# Mutational analysis of an antibody Fv against a DUF1507 family protein

Target, a DUF1507 family protein from Bacillaceae: MEEANVGIKARALNLLRNEANKIEYLLIVQKEKMEVPTRPMYEEILNTHIFGLSKTIDFVIRLKLVSESEGKEILLELERKLYKHINVS

Starting Fv, with heavy (H:) and light (L:) chains each numbered sequentially: VH: QVQLVESGGGSVQPGRSLRLSCEASGFTFSNSSMHWVRQPPGKGLEWVSSIGPFLDITAYADSVKGRFTISRDNARNSLYLQMNSLRLEDTAFYYCAKIRSPYQFLSMDLDYWGQGTLVTVSS VL: QSVLTQPPSASGTPGQRVTISCSGSSSNSDDLLVYWYQQLPGTAPKLLIYRNHNRPSGVPDRFSGSRSGTSASLAISGLRSEDEADYYCAAADLDSDLTAVFGTGTKVTVL

Modelled complex:
Amino acid sequence: MEEANVGIKARALNLLRNEANKIEYLLIVQKEKMEVPTRPMYEEILNTHIFGLSKTIDFVIRLKLVSESEGKEILLELERKLYKHINVS
Amino acid sequence: QVQLVESGGGSVQPGRSLRLSCEASGFTFSNSSMHWVRQPPGKGLEWVSSIGPFLDITAYADSVKGRFTISRDNARNSLYLQMNSLRLEDTAFYYCAKIRSPYQFLSMDLDYWGQGTLVTVSS
Amino acid sequence: QSVLTQPPSASGTPGQRVTISCSGSSSNSDDLLVYWYQQLPGTAPKLLIYRNHNRPSGVPDRFSGSRSGTSASLAISGLRSEDEADYYCAAADLDSDLTAVFGTGTKVTVL
């Protein structure tokens, strides 16, 4: 039972990290394509996707597939990556 | 119009507890990250604690870890700071402040501040 | 955790340029985003500079920020009497420490 949960946990974490990576990529592509990016549209797109990810993480935590700390770390890892993209410009 | 109004300050003896509140209006509180920042009278600013909108991620200054607890009630648009085991050095004005971007948990981009509430810890 | 050190005071006459330094002890300078706050007497702080050099709407262009390595600087050109206030730098660390810090503060006096 716990061994099966370890395999499912690893798969759940990989899927969540892949979703976070898609959000980062979307932001990079949007930022590069905009000649004069409007701040409200840029932030609105980002907020929509981060809200979606946070809801998916909450669902996976409530199913007990990952711990609260593992779910929180996925959001913090994404925020660290986004922070570096802001800083580079 | 964004407004942040702190309350719950007062005078207490060392070792006692207080609970601060910050009532928010004029923005979507449930999507926002918030800070508590304090300033002893006549002295500088000190970050105390932060709380995010997602998964209730929190952070604390070392000086308050284990004694202070940040929390929020999105239904009431309210931010709280439970302060236990108060010390003389906790005497300060306590501000709540809003982080501009909801995706930044610990950003120092604070676009709105309250007027502060005074906490005095004295014998 | 890092302390952001500022000079305790700075002064100038009207029209002069005043600079305020902000120095950290952190070795991770490439990731540092510095914010600057003005606090007029008896009021809450006001954001002057975000992400090292950007000005929010309504902040005059005579306020400018810069960063080099572990140091940041706020410059006030064309100093005016209403600039007499306390100024604070601020930064956050999202890595393993999850901490935020304000600088020690600089009182600017207009002579």

All structures and binding outcomes described here came from computation, not experiment.

## 1. H:Gln104Ser/L:Leu94Ile

H:Gln104 in CDR-H3 grazed target Glu79 and Ile86, while L:Leu94 in CDR-L3 lay against target Tyr83 and made a backbone hydrogen bond to Arg80. The predicted effect on binding was an improvement over the starting design. H:Ser104 now met target Tyr83, and L:Ile94 kept the leucine's contacts while adding packing against Arg80. Either may have tightened the fit along this helix. The variant became the template, the best design so far and the basis for further mutation.

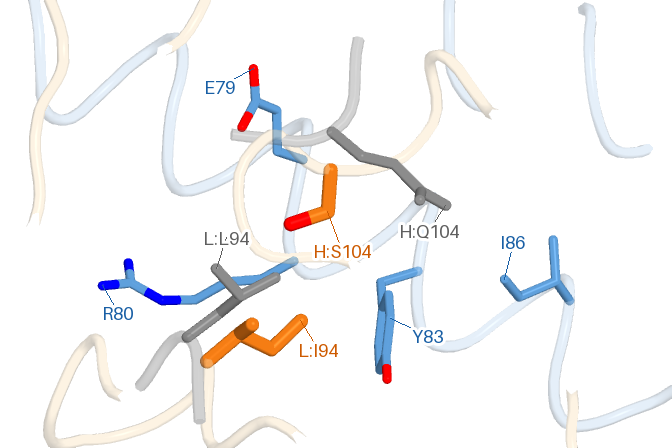
H:Gln104Ser/L:Leu94Ile near target Glu79, Arg80 and Tyr83, with old side chains gray, new ones orange and target residues blue. Dashes in these pictures mark polar contacts in a single prediction; a bond that most other predictions lack is treated as absent in the text.

## 2. H:Tyr103Gly

H:Tyr103 in CDR-H3 rested on target Leu46, Leu82 and Ile86. When glycine was modeled, the complex was strongly destabilized, and the template was kept. No reliable pose emerged. In this background, nothing apparently compensated for the lost hydrophobic packing or added loop flexibility.

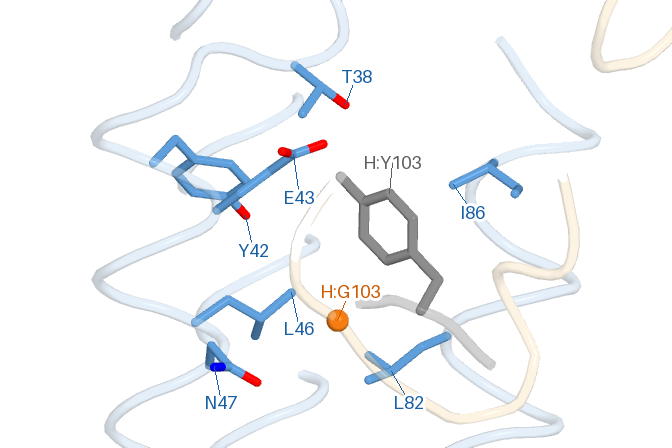
H:Tyr103Gly superimposed on the template's pose, near target Leu46, Leu82 and Ile86.

## 3. H:Phe54Tyr

H:Phe54 in CDR-H2 contacted target Ile50, Phe51 and Ser54. The predicted interface was about as favorable as that of the template, which was retained. Tyrosine preserved the packing and added a hydrogen bond to target Asn47, perhaps offset by lost CDR-H3 contacts with Asn47 and Leu46.

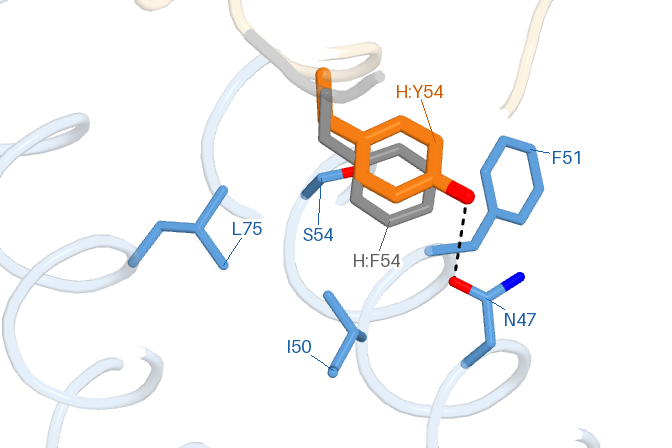
H:Phe54Tyr beside target Asn47, Ile50, Phe51 and Ser54.

## 4. H:Leu55Met/L:Leu33Gly/L:Arg51Asn/L:Asp95Ser

H:Leu55 in CDR-H2 sat among target Ile57, Asp58, Lys72 and Leu75. L:Leu33 in CDR-L1 covered target Tyr83, Ile86 and Asn87, L:Arg51 in CDR-L2 touched Ile86, and L:Asp95 in CDR-L3 formed a salt bridge with Lys84. Carrying these mutations, the binder was impaired in predicted binding and was set aside. Methionine kept most of the packing, but the three light-chain positions lost nearly all contact, a plausible though not isolated cause.

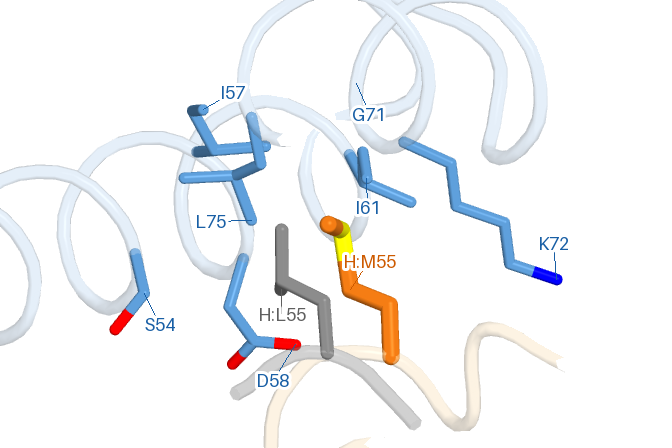
H:Leu55Met among target Ile57, Asp58, Lys72 and Leu75.

## 5. H:Leu55Ile

H:Leu55 spanned target Ile57 and Asp58 on one side and Lys72 and Leu75 on the other. The predicted effect of isoleucine was a large reduction in binding, so leucine stayed. The variant could not be placed reliably. Since the residues are isomers, branching next to the backbone probably suited this site poorly.

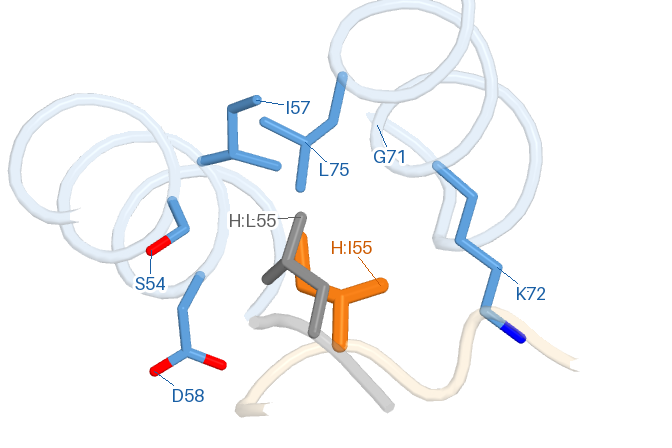
H:Leu55Ile with target Ile57, Asp58, Lys72 and Leu75.

## 6. H:Tyr103Leu/L:Arg51Glu

Both original residues touched target Ile86, and H:Tyr103 also reached Leu46 and Leu82. When the pair was modeled, the complex was essentially unaffected, and the template stood. H:Leu103 packed against target Glu43, Leu46 and Ile86, L:Glu51 formed a salt bridge with target Arg39, and H:Ser101 hydrogen-bonded to Glu43. These contacts seemingly only balanced those given up.

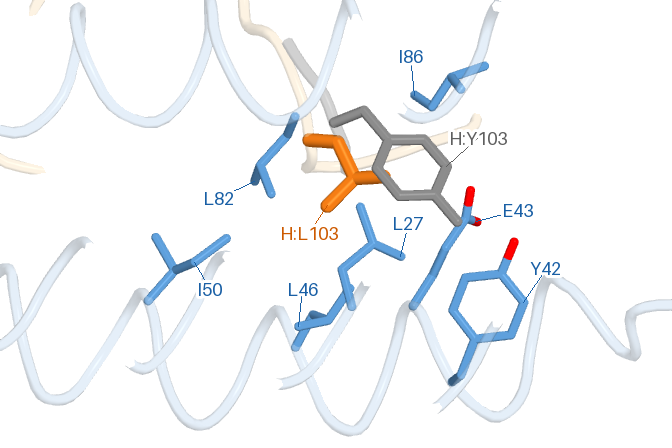
H:Tyr103Leu near target Glu43, Leu46, Leu82 and Ile86.

## 7. H:Arg100Ile/H:Tyr103Glu/L:Leu33Lys/L:Asp95Trp

H:Arg100 in CDR-H3 brushed target Glu43, H:Tyr103 and L:Leu33 packed around target Ile86, and L:Asp95 paired with target Lys84. The predicted interface was far worse than the template's, and the variant was discarded. With no dependable pose, contacts could not explain the result. Placing charges on hydrophobic surface and removing a salt bridge may both have contributed.

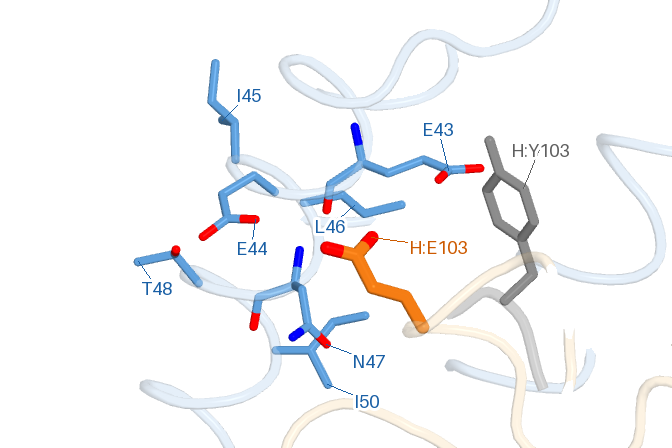
H:Tyr103Glu superimposed on the template's pose, near target Glu43, Leu46 and Asn47.

## 8. H:Tyr103Ile

H:Tyr103 occupied the patch formed by target Leu46, Leu82 and Ile86. Carrying isoleucine, the binder was about unchanged in predicted binding and did not replace the template. Isoleucine reached the same three residues, although H:Phe105 lost its backbone hydrogen bond to target Glu79. The patch apparently did not require an aromatic ring.

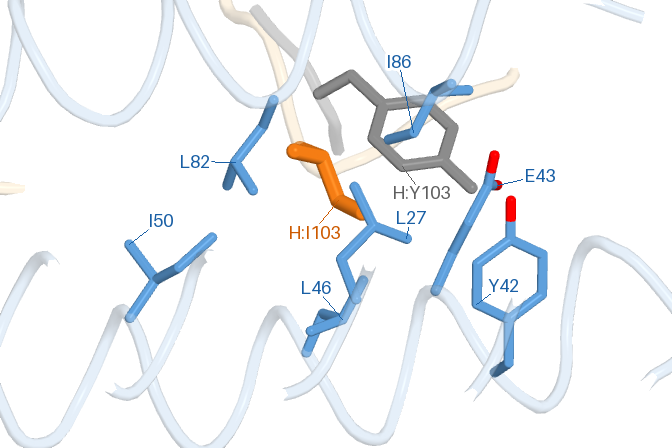
H:Tyr103Ile beside target Leu46, Leu82 and Ile86.

## 9. H:Phe54Tyr/H:Asp56Asn/H:Tyr103Gly/L:His53Asn

H:Phe54 lay on target Ile50, Phe51 and Ser54, and H:Tyr103 on the Leu46 patch. H:Asp56 in CDR-H2 scarcely reached target Lys72, and L:His53 in CDR-L2 had no persistent contact. The predicted effect was an improvement, and this variant became the template.

H:Tyr54 and the H:Gly103 backbone both hydrogen-bonded to target Asn47, while neither new asparagine gained contacts. Further hydrogen bonds joined H:Ser101 to target Glu43 and the H:Leu106 backbone to target Glu79. Alone, the glycine had been very unfavorable and the tyrosine neutral, suggesting that the combination let CDR-H3 settle differently.

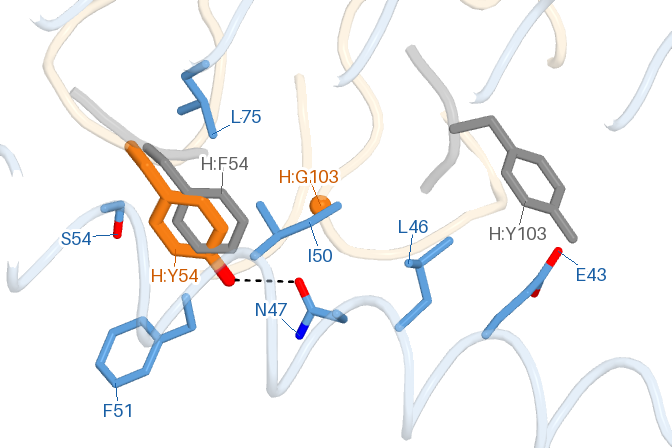
H:Phe54Tyr/H:Tyr103Gly around target Glu43, Asn47, Ile50 and Phe51.

## 10. H:Tyr54Gln

H:Tyr54 hydrogen-bonded to target Asn47 and covered Ile50, Phe51 and Ser54. When glutamine was modeled, the complex was greatly destabilized, and tyrosine was kept. No trustworthy pose was found. Glutamine can form hydrogen bonds but probably could not replace the ring's broad nonpolar face.

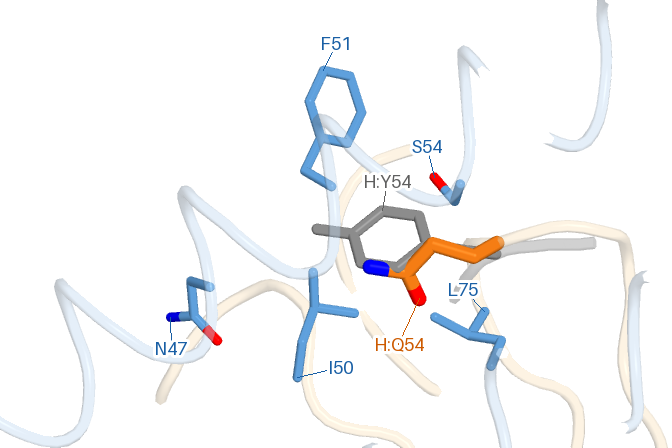
H:Tyr54Gln near target Asn47, Ile50, Phe51 and Ser54.

## 11. H:Asn31Leu/H:Ser104Asn/H:Phe105Ala/L:Leu33His

H:Asn31 in CDR-H1 and H:Ser104 lightly touched target Asn47 and Glu79, respectively. H:Phe105 packed against target Leu76 with a backbone bond to Glu79, and L:Leu33 engaged target Tyr83 and Asn87. The predicted interface was worse than that of the template, which was retained. H:Leu31 reached target Phe51 and L:His33 still held Tyr83, but H:Ala105 lost both interactions. The bonds from H:Tyr54 to target Asn47 and H:Leu106 to Glu79 also disappeared, and these losses probably outweighed the gains.

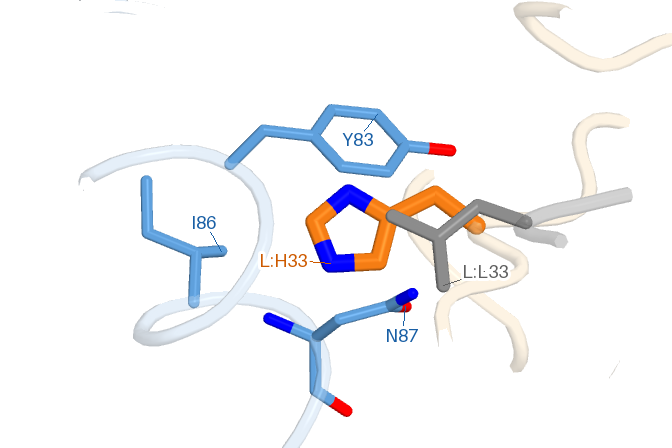
L:Leu33His beside target Tyr83, Ile86 and Asn87.

## 12. H:Tyr54His/L:Leu33Trp

H:Tyr54 engaged target Asn47, Ile50, Phe51 and Ser54, while L:Leu33 packed against target Tyr83 and Asn87. Carrying both mutations, the binder was severely impaired in predicted binding, and the template stood. H:His54 lost target Asn47 and Ile50, and L:Trp33 kept the packing but lost a backbone hydrogen bond to Tyr83. Histidine's smaller, more polar ring may have been inadequate, though tryptophan's share was not separated.

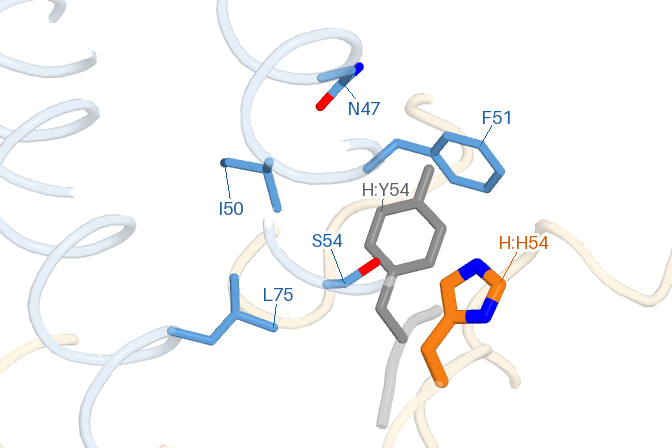
H:Tyr54His with target Asn47, Ile50, Phe51 and Ser54.

## 13. H:Ile57Val/H:Gly103Ala

H:Ile57 in CDR-H2 contacted target Lys72, Leu75 and Leu76, and the H:Gly103 backbone bonded to target Asn47. The predicted effect was a reduction in binding, so neither mutation was kept. Valine no longer reached target Leu75, alanine lost the Asn47 bond, and H:Leu106 lost its bond to Glu79. Either the shorter side chain or a disturbed CDR-H3 backbone could have been responsible.

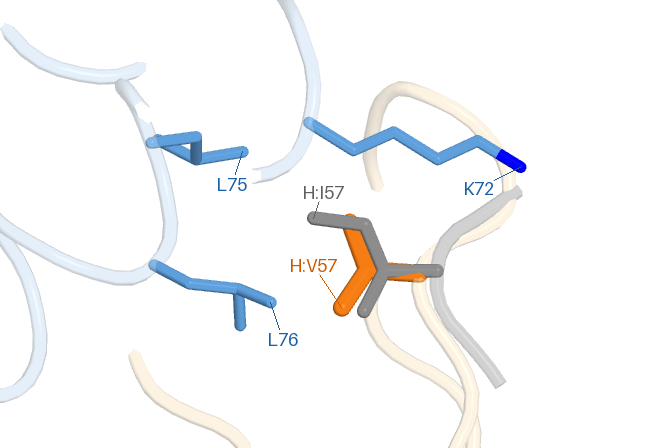
H:Ile57Val near target Lys72, Leu75 and Leu76.

## 14. H:Leu55Tyr/H:Phe105His

H:Leu55 nestled among target Ser54, Ile57, Asp58, Lys72 and Leu75, while H:Phe105 engaged target Leu76 and Glu79. When the pair was modeled, the complex was strongly destabilized, and the template was kept. The pose was unresolved. Tyrosine may have overfilled the leucine site, and histidine may have been too polar for target Leu76.

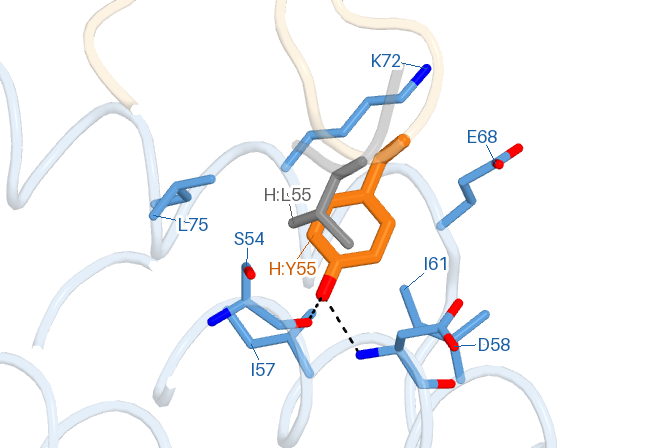
H:Leu55Tyr among target Ile57, Asp58, Lys72 and Leu75.

## 15. L:Ala92Arg

L:Ala92 in CDR-L3 made only glancing contact with target Tyr83. The predicted interface was better than the template's, and the variant replaced it. Arginine itself made no lasting target contact, so its effect was presumably indirect. H:Arg100 gained a salt bridge to target Glu43 as H:Ser101 lost its bond there, H:Ser104 hydrogen-bonded to target Glu79, and H:Leu106 packed against Tyr83.

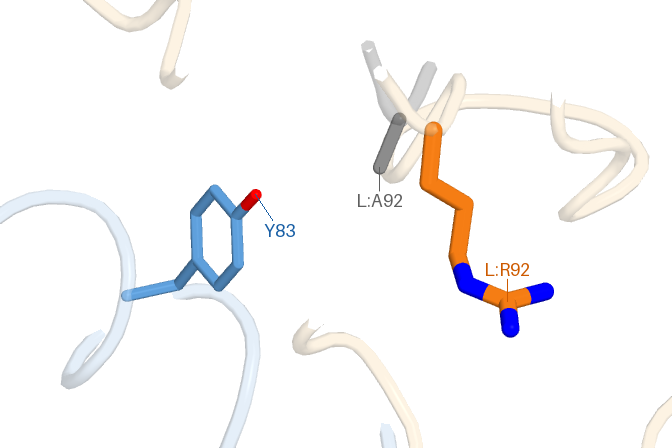
L:Ala92Arg near target Tyr83.

## 16. H:Tyr54Phe/H:Asn56Asp

These mutations restored two starting residues. H:Tyr54 had bonded to target Asn47 alongside its ring packing, and H:Asn56 had grazed target Lys72. Carrying the reversions, the binder was impaired in predicted binding, and the template stood. Phenylalanine kept the packing, but target Asn47 lost its contacts with this position, H:Pro102 and H:Gly103. This suggested cooperation between the tyrosine hydroxyl and the glycine-containing loop, although a role for H:Asn56 could not be excluded.

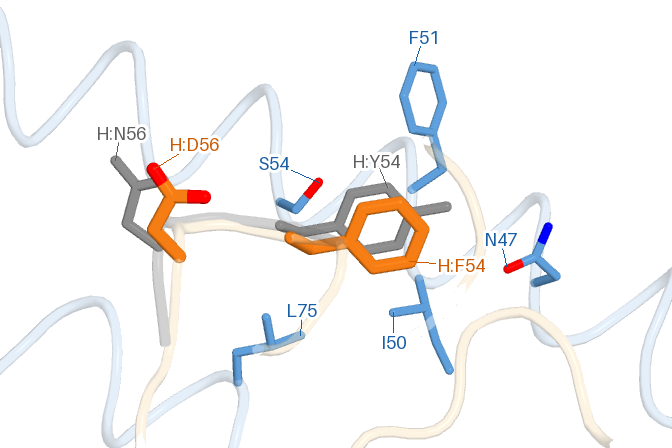
H:Tyr54Phe/H:Asn56Asp with target Asn47, Ile50, Phe51 and Ser54.

## Final design and target preferences

Variant 15 was the best overall, with predicted binding far better than at the start and a confidently modeled interface. It carried H:Phe54Tyr/H:Asp56Asn/H:Tyr103Gly/H:Gln104Ser/L:His53Asn/L:Ala92Arg/L:Leu94Ile.

Final sequence: VH: QVQLVESGGGSVQPGRSLRLSCEASGFTFSNSSMHWVRQPPGKGLEWVSSIGPYLNITAYADSVKGRFTISRDNARNSLYLQMNSLRLEDTAFYYCAKIRSPGSFLSMDLDYWGQGTLVTVSS VL: QSVLTQPPSASGTPGQRVTISCSGSSSNSDDLLVYWYQQLPGTAPKLLIYRNNNRPSGVPDRFSGSRSGTSASLAISGLRSEDEADYYCAARDIDSDLTAVFGTGTKVTVL

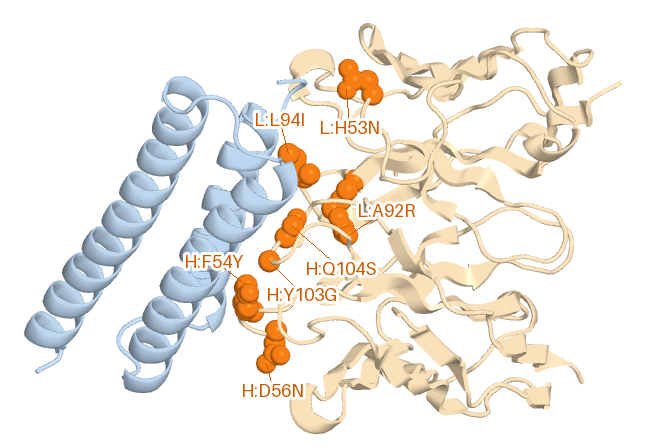
The final complex, with the target pale blue, the binder pale orange and side chains differing from the start as orange spheres.

In CDR-H2, the predictions favored a six-membered aromatic ring at H:54 against target Ile50 and Phe51, leucine at H:55 and, less certainly, isoleucine at H:57. H:103 accepted either a sizeable hydrophobic residue or, in the better combination that included H:Tyr54 and H:Asn56, a glycine bonding to target Asn47. CDR-H3 also supplied polar partners for target Glu43 and Glu79.

On the light chain, the favored designs placed aliphatic residues at L:33 and L:94 against target Tyr83, an acidic residue at L:95 opposite target Lys84, and arginine at L:92 as apparent indirect support.

The predictions disfavored glutamine at H:54, isoleucine at H:55 and glycine introduced alone at H:103. On the weaker evidence of combined mutations, they also argued against a bulky ring at H:55, charges at H:103 or L:33, and replacing H:Phe105.